# An antibody Fv against a Nudix hydrolase domain protein

The starting design was an antibody Fv lying across several strands of a Nudix hydrolase domain-containing protein from Candidatus Doudnabacteria, reaching the N-terminal loop and a helix as well. All structures and outcomes here were computed, and none was confirmed experimentally.

Target: MPDEHSKWKREISAGGVVFKIGDGSAAAKASADRGIFILLIMPMGRNYVPPEGYWTFPKGKIDDGEEKSVAALREVKEETGVTAKILEDLSYVKFFRNYDQTLKFVHYFLMEYISGELVDHDREVAEVKWIKLEEVESMLKWPHDKQIFEKAKKVLKSS

Starting Fv: VH: QVQLVQSGAEVKKPGASVKVSCKASGYTFTNYFIHWVRQAPGQGLEWMGWINPDSGFTNFAQIFQGRVTLTRDTSISTAYMDLNRLKSDDTAVYYCARSAEINGILIVYLMDVWGAGTTVTVSS VL: DIQMTQSPSSLSASVGDRVTITCQASQDIEKEVNWYQQQPGKAPKLLIYDATKLQTGVPSRFSGSGSGTDFTFTISSLQPEDIGTYYCQQSWFDATFGGGTKLEIK

Here is the predicted structure of the unmutated complex.
């Protein structure tokens, strides 16, 4: 039972906006007609989270003494099975999570897929999926996820 | 429109307690935090803490821990600030203020609407 | 706690002058600084948020700039109604106000 007079929590996480071109192979990247896909997760449902779920980017808490870039790569691997490389620091988003009274900071990096098969049985993740770039916006429920996706899109276009 | 209306001036003796009210109107009370900020005569603004009216959860500046209680009554859209063990240097104007929402994101520590203030005088 | 050091503490200027007030944070707060105006006898009023963004209804002569630890607030052409005290405030974690700048008109 939450203590209504307890001090609220601060949570610092790191994660990735992970993309791949085609199926991620060298041949697909060399193709003149290739699509960009973004890695999304659906977190495992809980009593105070919408029962229909929601799509978001892979992320998790930064461990004590861990660099945010290292945490981001580790969490992407743990939640999705994907090994990726960082291309750009996307900075952070900050929002209040009402169900557990937590002020959350999430540091994001733009990442390119290197290897790995999706892992959708992670204890904290219900589903993992590659989504076509043009379809991602409509799948994101939360304004802070849309905010970071806009930053990622700008970097992708400028490169 | 969006408004925060505060209770009237108070005169107290050292050692007493004071309760200031802040009635919200023109918006959904439970969707925004209420902050309390005080200002001693001739001095700057000092943040005291906030309450989330939806949950009742609170956060306080360290120097007010144990002396300030923040509560709310959602049925009348009213927040309350109780300060106990009053000292003469608690003489100040006490403001309530609402957190802002920008592009669908609640910005907890941004205060976009303020009450007019409640003067509390503590003198022997 | 994040300390906000504001200067000058007071300032006297003429109508039409350009006025500049600075604020320094004790740590990197990105752009999470806000500026409030408090006219004599009134409650504070939000002017600028997120370092540079103008609150609705605020005249364009008010502006803000900076990021990281160093922030600047500017009134491009001072008007008589701009008298009052100006405060910077960080919104990163727990609100902290600068000491204020009292602005007087010559």
């Amino acid at each position: 039972m939450p203590d209504e007079h307890s001090k609220w929590k601060r949570e610092i996480s790191a994660g990735g906006v992970v993309f791949k071109i085609g199926d991620g192979s060298a041949a697909a990247k060399a193709s003149a007609d290739r699509g960009i896909f973004i890695l999304l997760i659906m977190p495992m449902g809980r009593n105070y989270v919408p029962p229909e779920g929601y799509w978001t980017f892979p992320k998790g808490k930064i461990d004590d003494g861990e660099e945010k870039s290292v945490a981001a790569l580790r969490e992407v691997k743990e939640e999705t099975g994907v090994t990726a490389k960082i291309l750009e620091d996307l900075s952070y988003v900050k929002f209040f999570r009402n169900y557990d009274q937590t002020l959350k900071f999430v540091h994001y990096f733009l990442m390119e897929y290197i290897s790995g098969e999706l892992v959708d049985h992670d204890r904290e993740v219900a589903e993992v999926k590659w989504i076509k770039l043009e379809e991602v916006e409509s799948m994101l429920k939360w304004p802070h996820d849309k905010q970071i996706f806009e930053k990622a899109k700008k970097v992708l276009k400028s490169s | 429109q969006v408004q925060l209306v505060q209770s009237g001036a108070e005169v107290k003796k050292p050692g007493a307690s004071v309760k200031v009210s802040c009635k919200a109107s023109g918006y959904t009370f439970t969707n925004y935090f209420i902050h309390w900020v005080r200002q001693a005569p001739g001095q700057g603004l000092e943040w005291m803490g906030w309450i989330n009216p939806d949950s009742g959860f609170t956060n306080f500046a360290q120097i007010f821990q144990g002396r300030v209680t923040l509560t709310r009554d959602t049925s009348i859209s009213t927040a309350y600030m109780d300060l106990n063990r009053l000292k003469s240097d608690d003489t100040a104007v006490y403001y309530c203020a609402r957190s802002a929402e920008i592009n669908g994101i609640l910005i907890v520590y941004l205060m976009d609407v303020w009450g007019a203030g409640t003067t509390v005088t503590v003198s022997s | 706690d994040i300390q906000m050091t504001q200067s000058p503490s007071s300032l006297s200027a003429s109508v039409g002058d350009r006025v500049t007030i600075t604020c320094q944070a004790s740590q990197d707060i990105e752009k999470e600084v806000n500026w409030y105006q408090q006219q004599p006898g009134k409650a504070p009023k939000l002017l600028i948020y997120d370092a540079t963004k103008l609150q609705t209804g605020v005249p364009s002569r008010f502006s803000g700039s900076g990021s990281g630890t160093d922030f600047t607030f500017t009134i491009s052409s001072l008007q008589p109604e701009d008298i009052g005290t100006y405060y910077c405030q960080q919104s990163w974690f727990d609100a902290t106000f600068g000491g204020g700048t009292k602005l007087e008109i010559k």

Binder residues are marked HC (heavy chain) or LC (light chain) and numbered sequentially along each chain, without an antibody scheme.

HC Phe33 and Val108 rested on target Phe96. CDR-H2 packed against target Trp8 and hydrogen-bonded to Asn98 and Gln101, while HC Ile105 met the target helix at Pro143 and His144. The light chain covered target Tyr92 and Lys94, with LC Glu32 forming a salt bridge to the lysine. Each mutant was built on the current lead, and its substitutions were carried forward only if it ranked higher.

## CDR-H1 and the surface around target Phe96

The first mutant, HC F33E/G56L, replaced the ring on target Phe96 and a glycine that grazed target His5. Judged against the starting design, it conferred greatly diminished predicted binding. No reliable pose emerged. A carboxylate beside a phenyl ring may be costly, but so may a bulky replacement for a loop glycine.

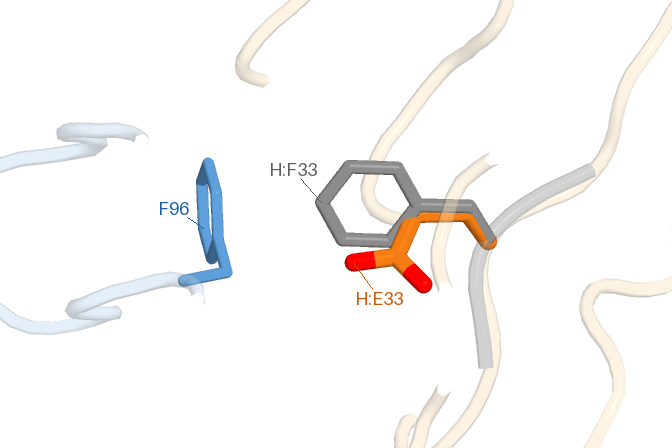
HC F33E is overlaid on the earlier pose beside target Phe96, with the old side chain gray, the new one orange and the target blue. Dashes in these pictures mark polar contacts in a single prediction; the description keeps to bonds found in a majority of the models.

HC F33T/G104L changed the same ring along with a CDR-H3 glycine at the edge of target Pro143. In the computational screen, it was predicted to weaken binding sharply. The Fv could not be placed with confidence, so lost packing and a constrained loop both remained possible causes.

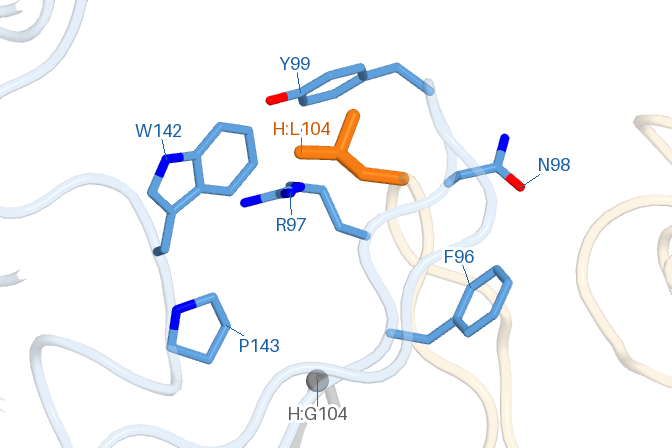
HC G104L is laid onto the earlier pose near target Phe96, Trp142 and Pro143.

HC F33M/V108L exchanged both residues on target Phe96 for other hydrophobics. Computationally, this binder bound very unfavorably compared with the starting design. Its pose was uncertain, but the result suggested that hydrophobicity alone was insufficient here.

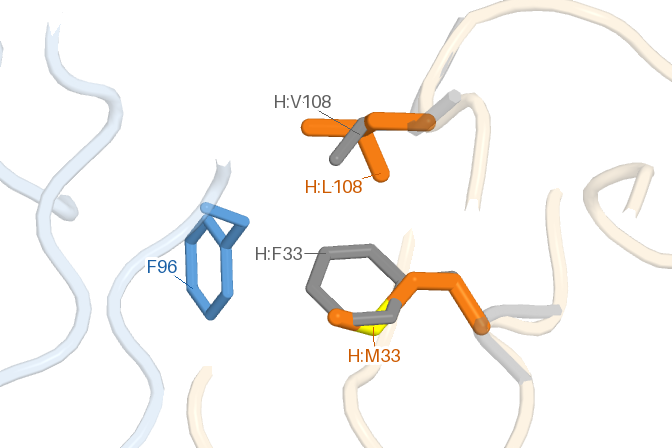
HC F33M/V108L is superposed on the earlier pose at target Phe96.

## CDR-H3, CDR-L1 and target Lys94

HC N103Q/I107Q altered an asparagine that brushed target Pro143 and an isoleucine with no persistent target contact. Judged against the starting design, it conferred improved predicted binding and became the current lead. HC Gln103 found no stable partner, whereas HC Gln107 hydrogen-bonded to target Lys94. HC Tyr109 gained packing on target Leu103, and LC Glu30 a salt bridge to target Lys68, while LC Ser91 and Trp92 lost their backbone hydrogen bonds to target Lys94. An amide plausibly suits that lysine better than a hydrocarbon does, although neither substitution was tested alone.

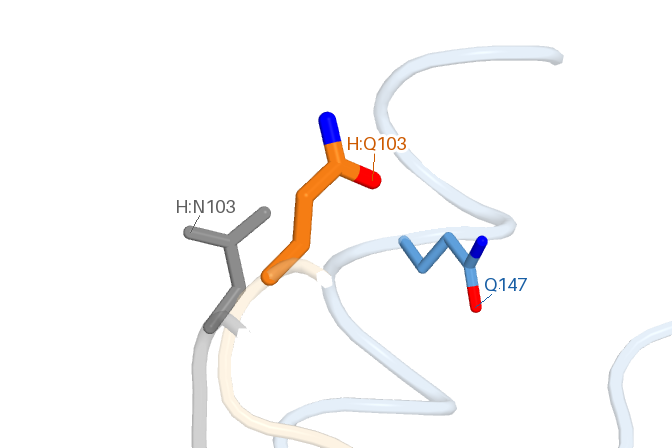
HC N103Q is shown with target Gln147.

Next came HC F33K with LC K31M/E32A. HC Phe33 still lay on target Phe96, and LC Lys31 skimmed target Tyr92. LC Glu32 hydrogen-bonded to that tyrosine, paired with target Lys94 and packed on target Phe105. The combination was predicted to weaken binding greatly and gave no dependable pose. Removing such a well-connected acid was a likely cost, though inseparable from the other substitutions.

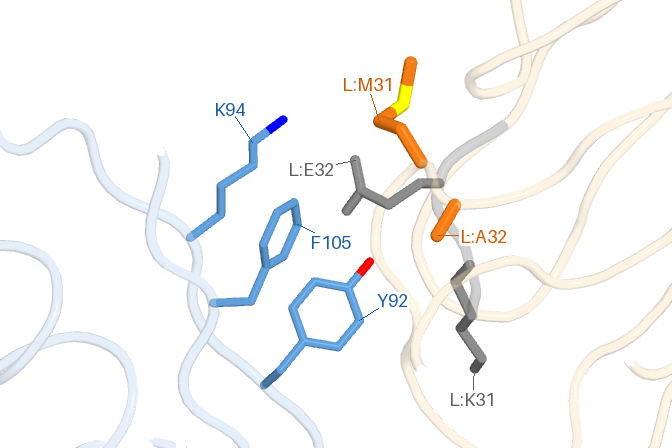
LC K31M/E32A is shown with target Tyr92, Lys94 and Phe105.

## CDR-H2 and the target's N-terminal loop

In HC S55I/F57L/G104R, the outgoing serine had hydrogen-bonded to target Gln101, the phenylalanine had packed against it, and the glycine had hardly reached target Pro143. Computationally, the mutant bound far less favorably than the current lead. HC Ile55 and Leu57 both reached target Phe96, the leucine also contacting Trp8 and Gln101, while HC Arg104 made no lasting contact. LC Ser91 regained its backbone bond to target Lys94, but that lysine lost its hydrogen bond with HC Gln107 and a salt bridge with LC Asp50. HC Asn52 also let go of target Gln101. The added packing apparently could not repay the polar losses.

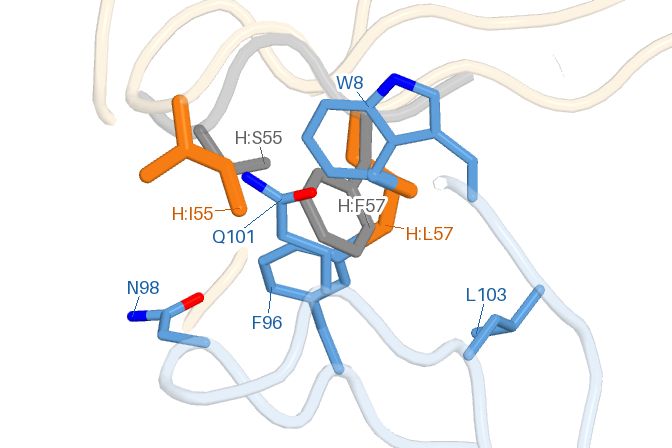
HC S55I/F57L is shown near target Trp8, Phe96 and Gln101, with the old binder laid onto the new pose.

HC W50N/S55T replaced a tryptophan that by now had no consistent target contact, and the serine bonded to target Gln101. Judged against the current lead, it conferred improved modelled binding and was carried forward. HC Asn50 hydrogen-bonded to target Trp8, HC Thr55 only brushed target Asn98 and Gln101, and HC Gln107 added packing on target Lys94. A smaller polar residue may have accommodated the target's indole better, though the threonine's share was unresolved.

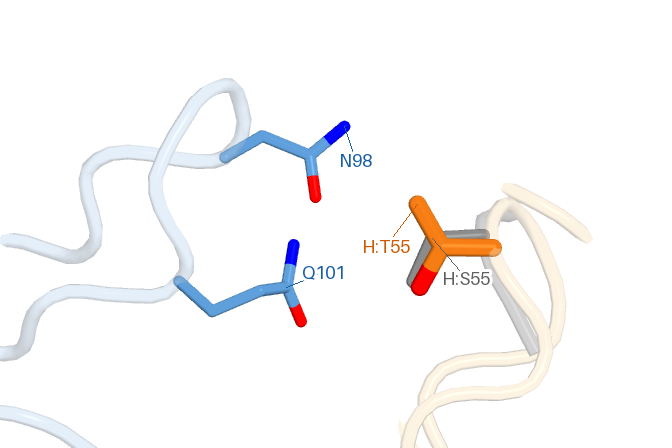
HC S55T is shown beside target Asn98 and Gln101.

HC F33Q/F57M with LC F93Q replaced three rings: HC Phe33 on target Trp8 and Phe96, HC Phe57 on target Lys7, Trp8 and Gln101, and LC Phe93 on target Arg10. In the screen, this mutant was predicted to strengthen binding, and it became the current lead. HC Gln33 packed on and hydrogen-bonded to target Trp8, HC Met57 retained target Trp8 and Gln101, and LC Gln93 lay against target Lys7 and Arg10. HC Asn52 and Val108 also closed on the tryptophan, although HC Tyr109 lost a hydrogen bond to it. Flexible side chains probably fitted this loop more closely. A ring at HC position 33 was evidently dispensable in this setting.

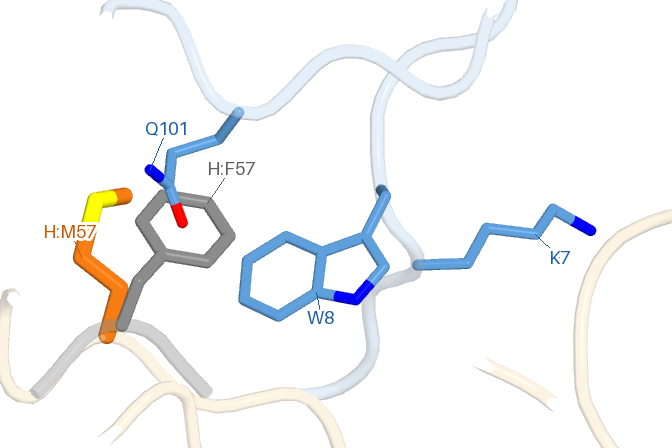
HC F57M is shown with target Lys7, Trp8 and Gln101.

## The flanks and the light-chain contacts

HC N59M/I105A with LC D50F involved three patches. HC Asn59 lay along target Ser6 to Trp8 and bonded to the Lys7 backbone, HC Ile105 covered target Phe95, Pro143 and His144, and LC Asp50 paired with target Lys94. Computationally, the mutant bound much less favorably than the current lead. No trustworthy pose resulted. Losing the hydrogen bond, the hydrophobic bulk or the charge could each have contributed.

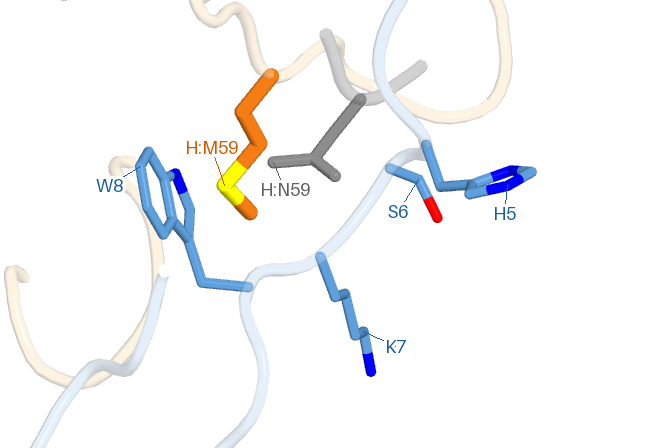
HC N59M is shown along target His5, Ser6, Lys7 and Trp8.

HC L106V with LC E30G shortened a leucine in marginal contact with target Phe96 and removed a glutamate that bridged to target Lys68 and packed on Tyr92 and His107. Relative to the current lead, it conferred greatly diminished predicted binding, with no settled pose. The glutamate had more contacts to lose, but a branched valine might also have disturbed CDR-H3.

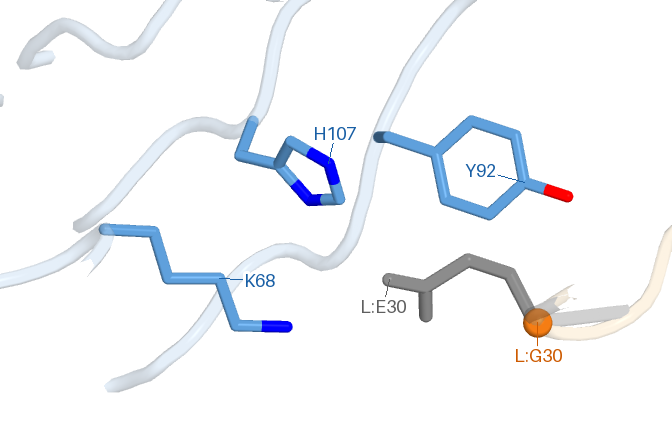
LC E30G is overlaid on the earlier pose with target Lys68, Tyr92 and His107.

HC M57F with LC W92D/Q93F restored two phenylalanines, where HC Met57 met target Trp8 and Gln101 and LC Gln93 met target Lys7 and Arg10. It also replaced LC Trp92, which packed on target Arg10, Ile12 and Phe105 and made a backbone hydrogen bond to the arginine. It was predicted to weaken binding severely, and the pose was unresolved. Since earlier leads had tolerated both phenylalanines, putting an aspartate against that largely hydrophobic patch was the likeliest cause.

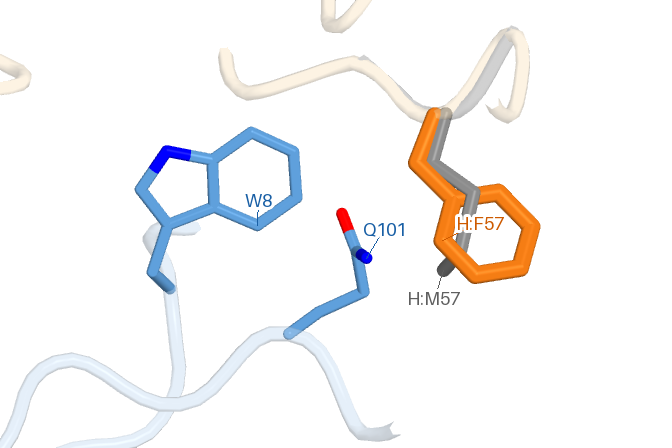
HC M57F is superposed on the earlier pose beside target Trp8 and Gln101.

## The heavy-chain loops around target Trp8

HC G104D/Y109A came with LC S91T. HC Tyr109 packed on target Trp8 and Leu103 and bonded to the tryptophan's backbone. HC Gly104 only grazed target Pro143, as LC Ser91 did target Lys94 and Leu103. Computationally, this binder compared very unfavorably with the current lead. There was no reliable pose to inspect, but losing the tyrosine offered a plausible explanation.

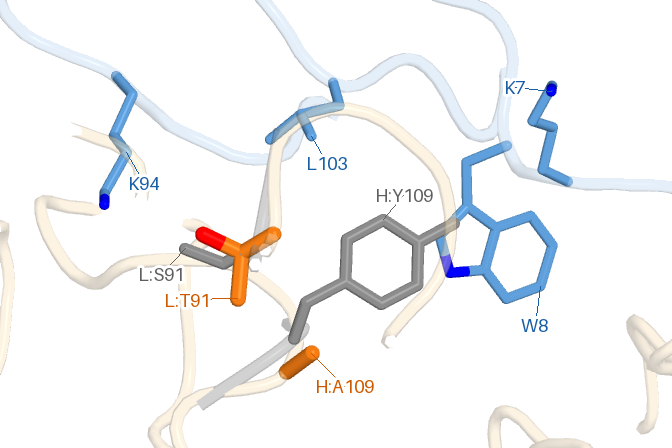
HC Y109A and LC S91T are laid onto the earlier pose with target Lys7, Trp8, Lys94 and Leu103.

HC G104S/I105L/Y109L changed the same glycine and tyrosine, plus the isoleucine on target Phe95, Pro143 and His144. Judged against the current lead, it conferred much poorer modelled binding. HC Ser104 found no regular partner, and HC Leu105 kept the helix contacts but traded target Phe95 for Gln147. HC Leu109 still touched target Trp8, without the backbone bond or the Leu103 contact. HC Asn50 gained packing on the tryptophan, but HC Asn52 and Met57 lost theirs and HC Gln33 lost its hydrogen bond, suggesting a looser pocket.

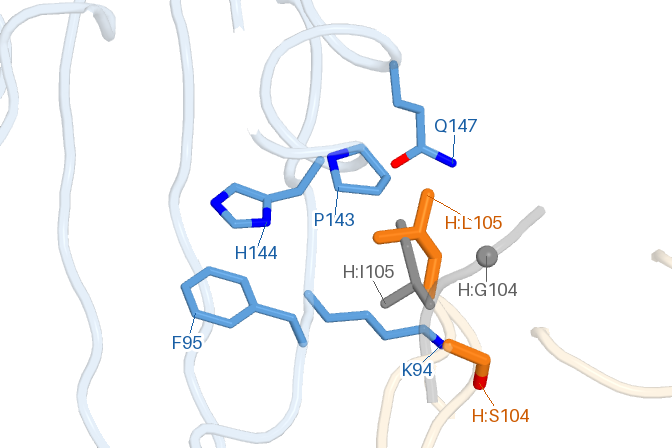
HC G104S/I105L is shown near target Phe95, Pro143, His144 and Gln147.

HC N50W/N52L replaced one asparagine that now scarcely reached target Trp8 and another that packed on it while bonding to target Asn98 and Gln101. In the screen, it was predicted to weaken binding greatly. HC Trp50 packed on target Trp8, but HC Gln33 lost its hold there, and HC Leu52 only skimmed target Phe96 and Asn98. The returning indole may have displaced the glutamine, while leucine could not supply the amide's hydrogen bonds.

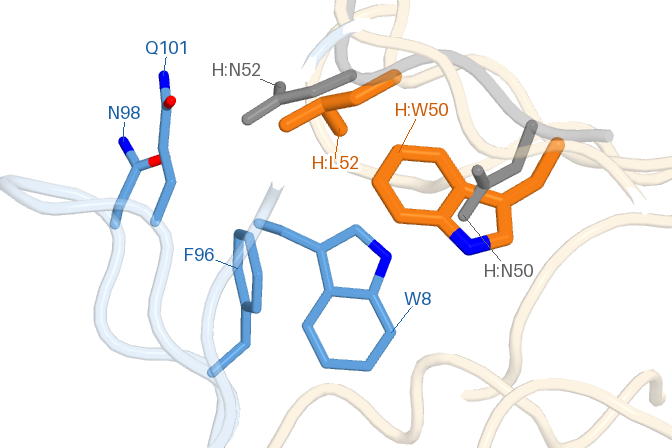
HC N50W/N52L is shown with target Trp8, Phe96, Asn98 and Gln101.

## The whole interface

The best design carried HC F33Q/W50N/S55T/F57M/N103Q/I107Q and LC F93Q. Its predicted binding was far better than that of the starting design, and its interface was modelled with confidence.

Final Fv: VH: QVQLVQSGAEVKKPGASVKVSCKASGYTFTNYQIHWVRQAPGQGLEWMGNINPDTGMTNFAQIFQGRVTLTRDTSISTAYMDLNRLKSDDTAVYYCARSAEIQGILQVYLMDVWGAGTTVTVSS VL: DIQMTQSPSSLSASVGDRVTITCQASQDIEKEVNWYQQQPGKAPKLLIYDATKLQTGVPSRFSGSGSGTDFTFTISSLQPEDIGTYYCQQSWQDATFGGGTKLEIK

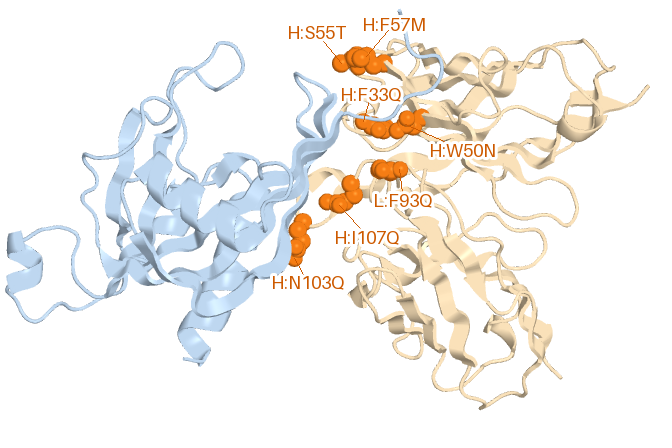
The final complex shows the target in pale blue, the binder in pale orange and side chains that differ from the start as orange spheres.

The predictions favor enclosing target Trp8 with both packing and hydrogen bonds: amides at HC 33, 52 and 59, methionine at HC 57, valine at HC 108 and tyrosine at HC 109. They favor polar partners for the target's lysines, with HC Gln107 and acids at LC 32 and 50 around Lys94, and an acid at LC 30 facing Lys68. HC Asn52 and Asp54 supply hydrogen bonds to target Asn98, the former also to Gln101. Hydrophobic bulk appears best placed at LC Trp92, against target Ile12 and Phe105, and at HC Ile105, against target Phe95 and the helix.

The predictions disfavor exchanging those polar contacts for hydrophobic ones or shrinking LC Trp92 or HC Tyr109. Every mutant that replaced HC Gly104 also fared poorly, for reasons its sparse contacts did not explain. Because substitutions always came in groups, each preference for an individual position remains an inference.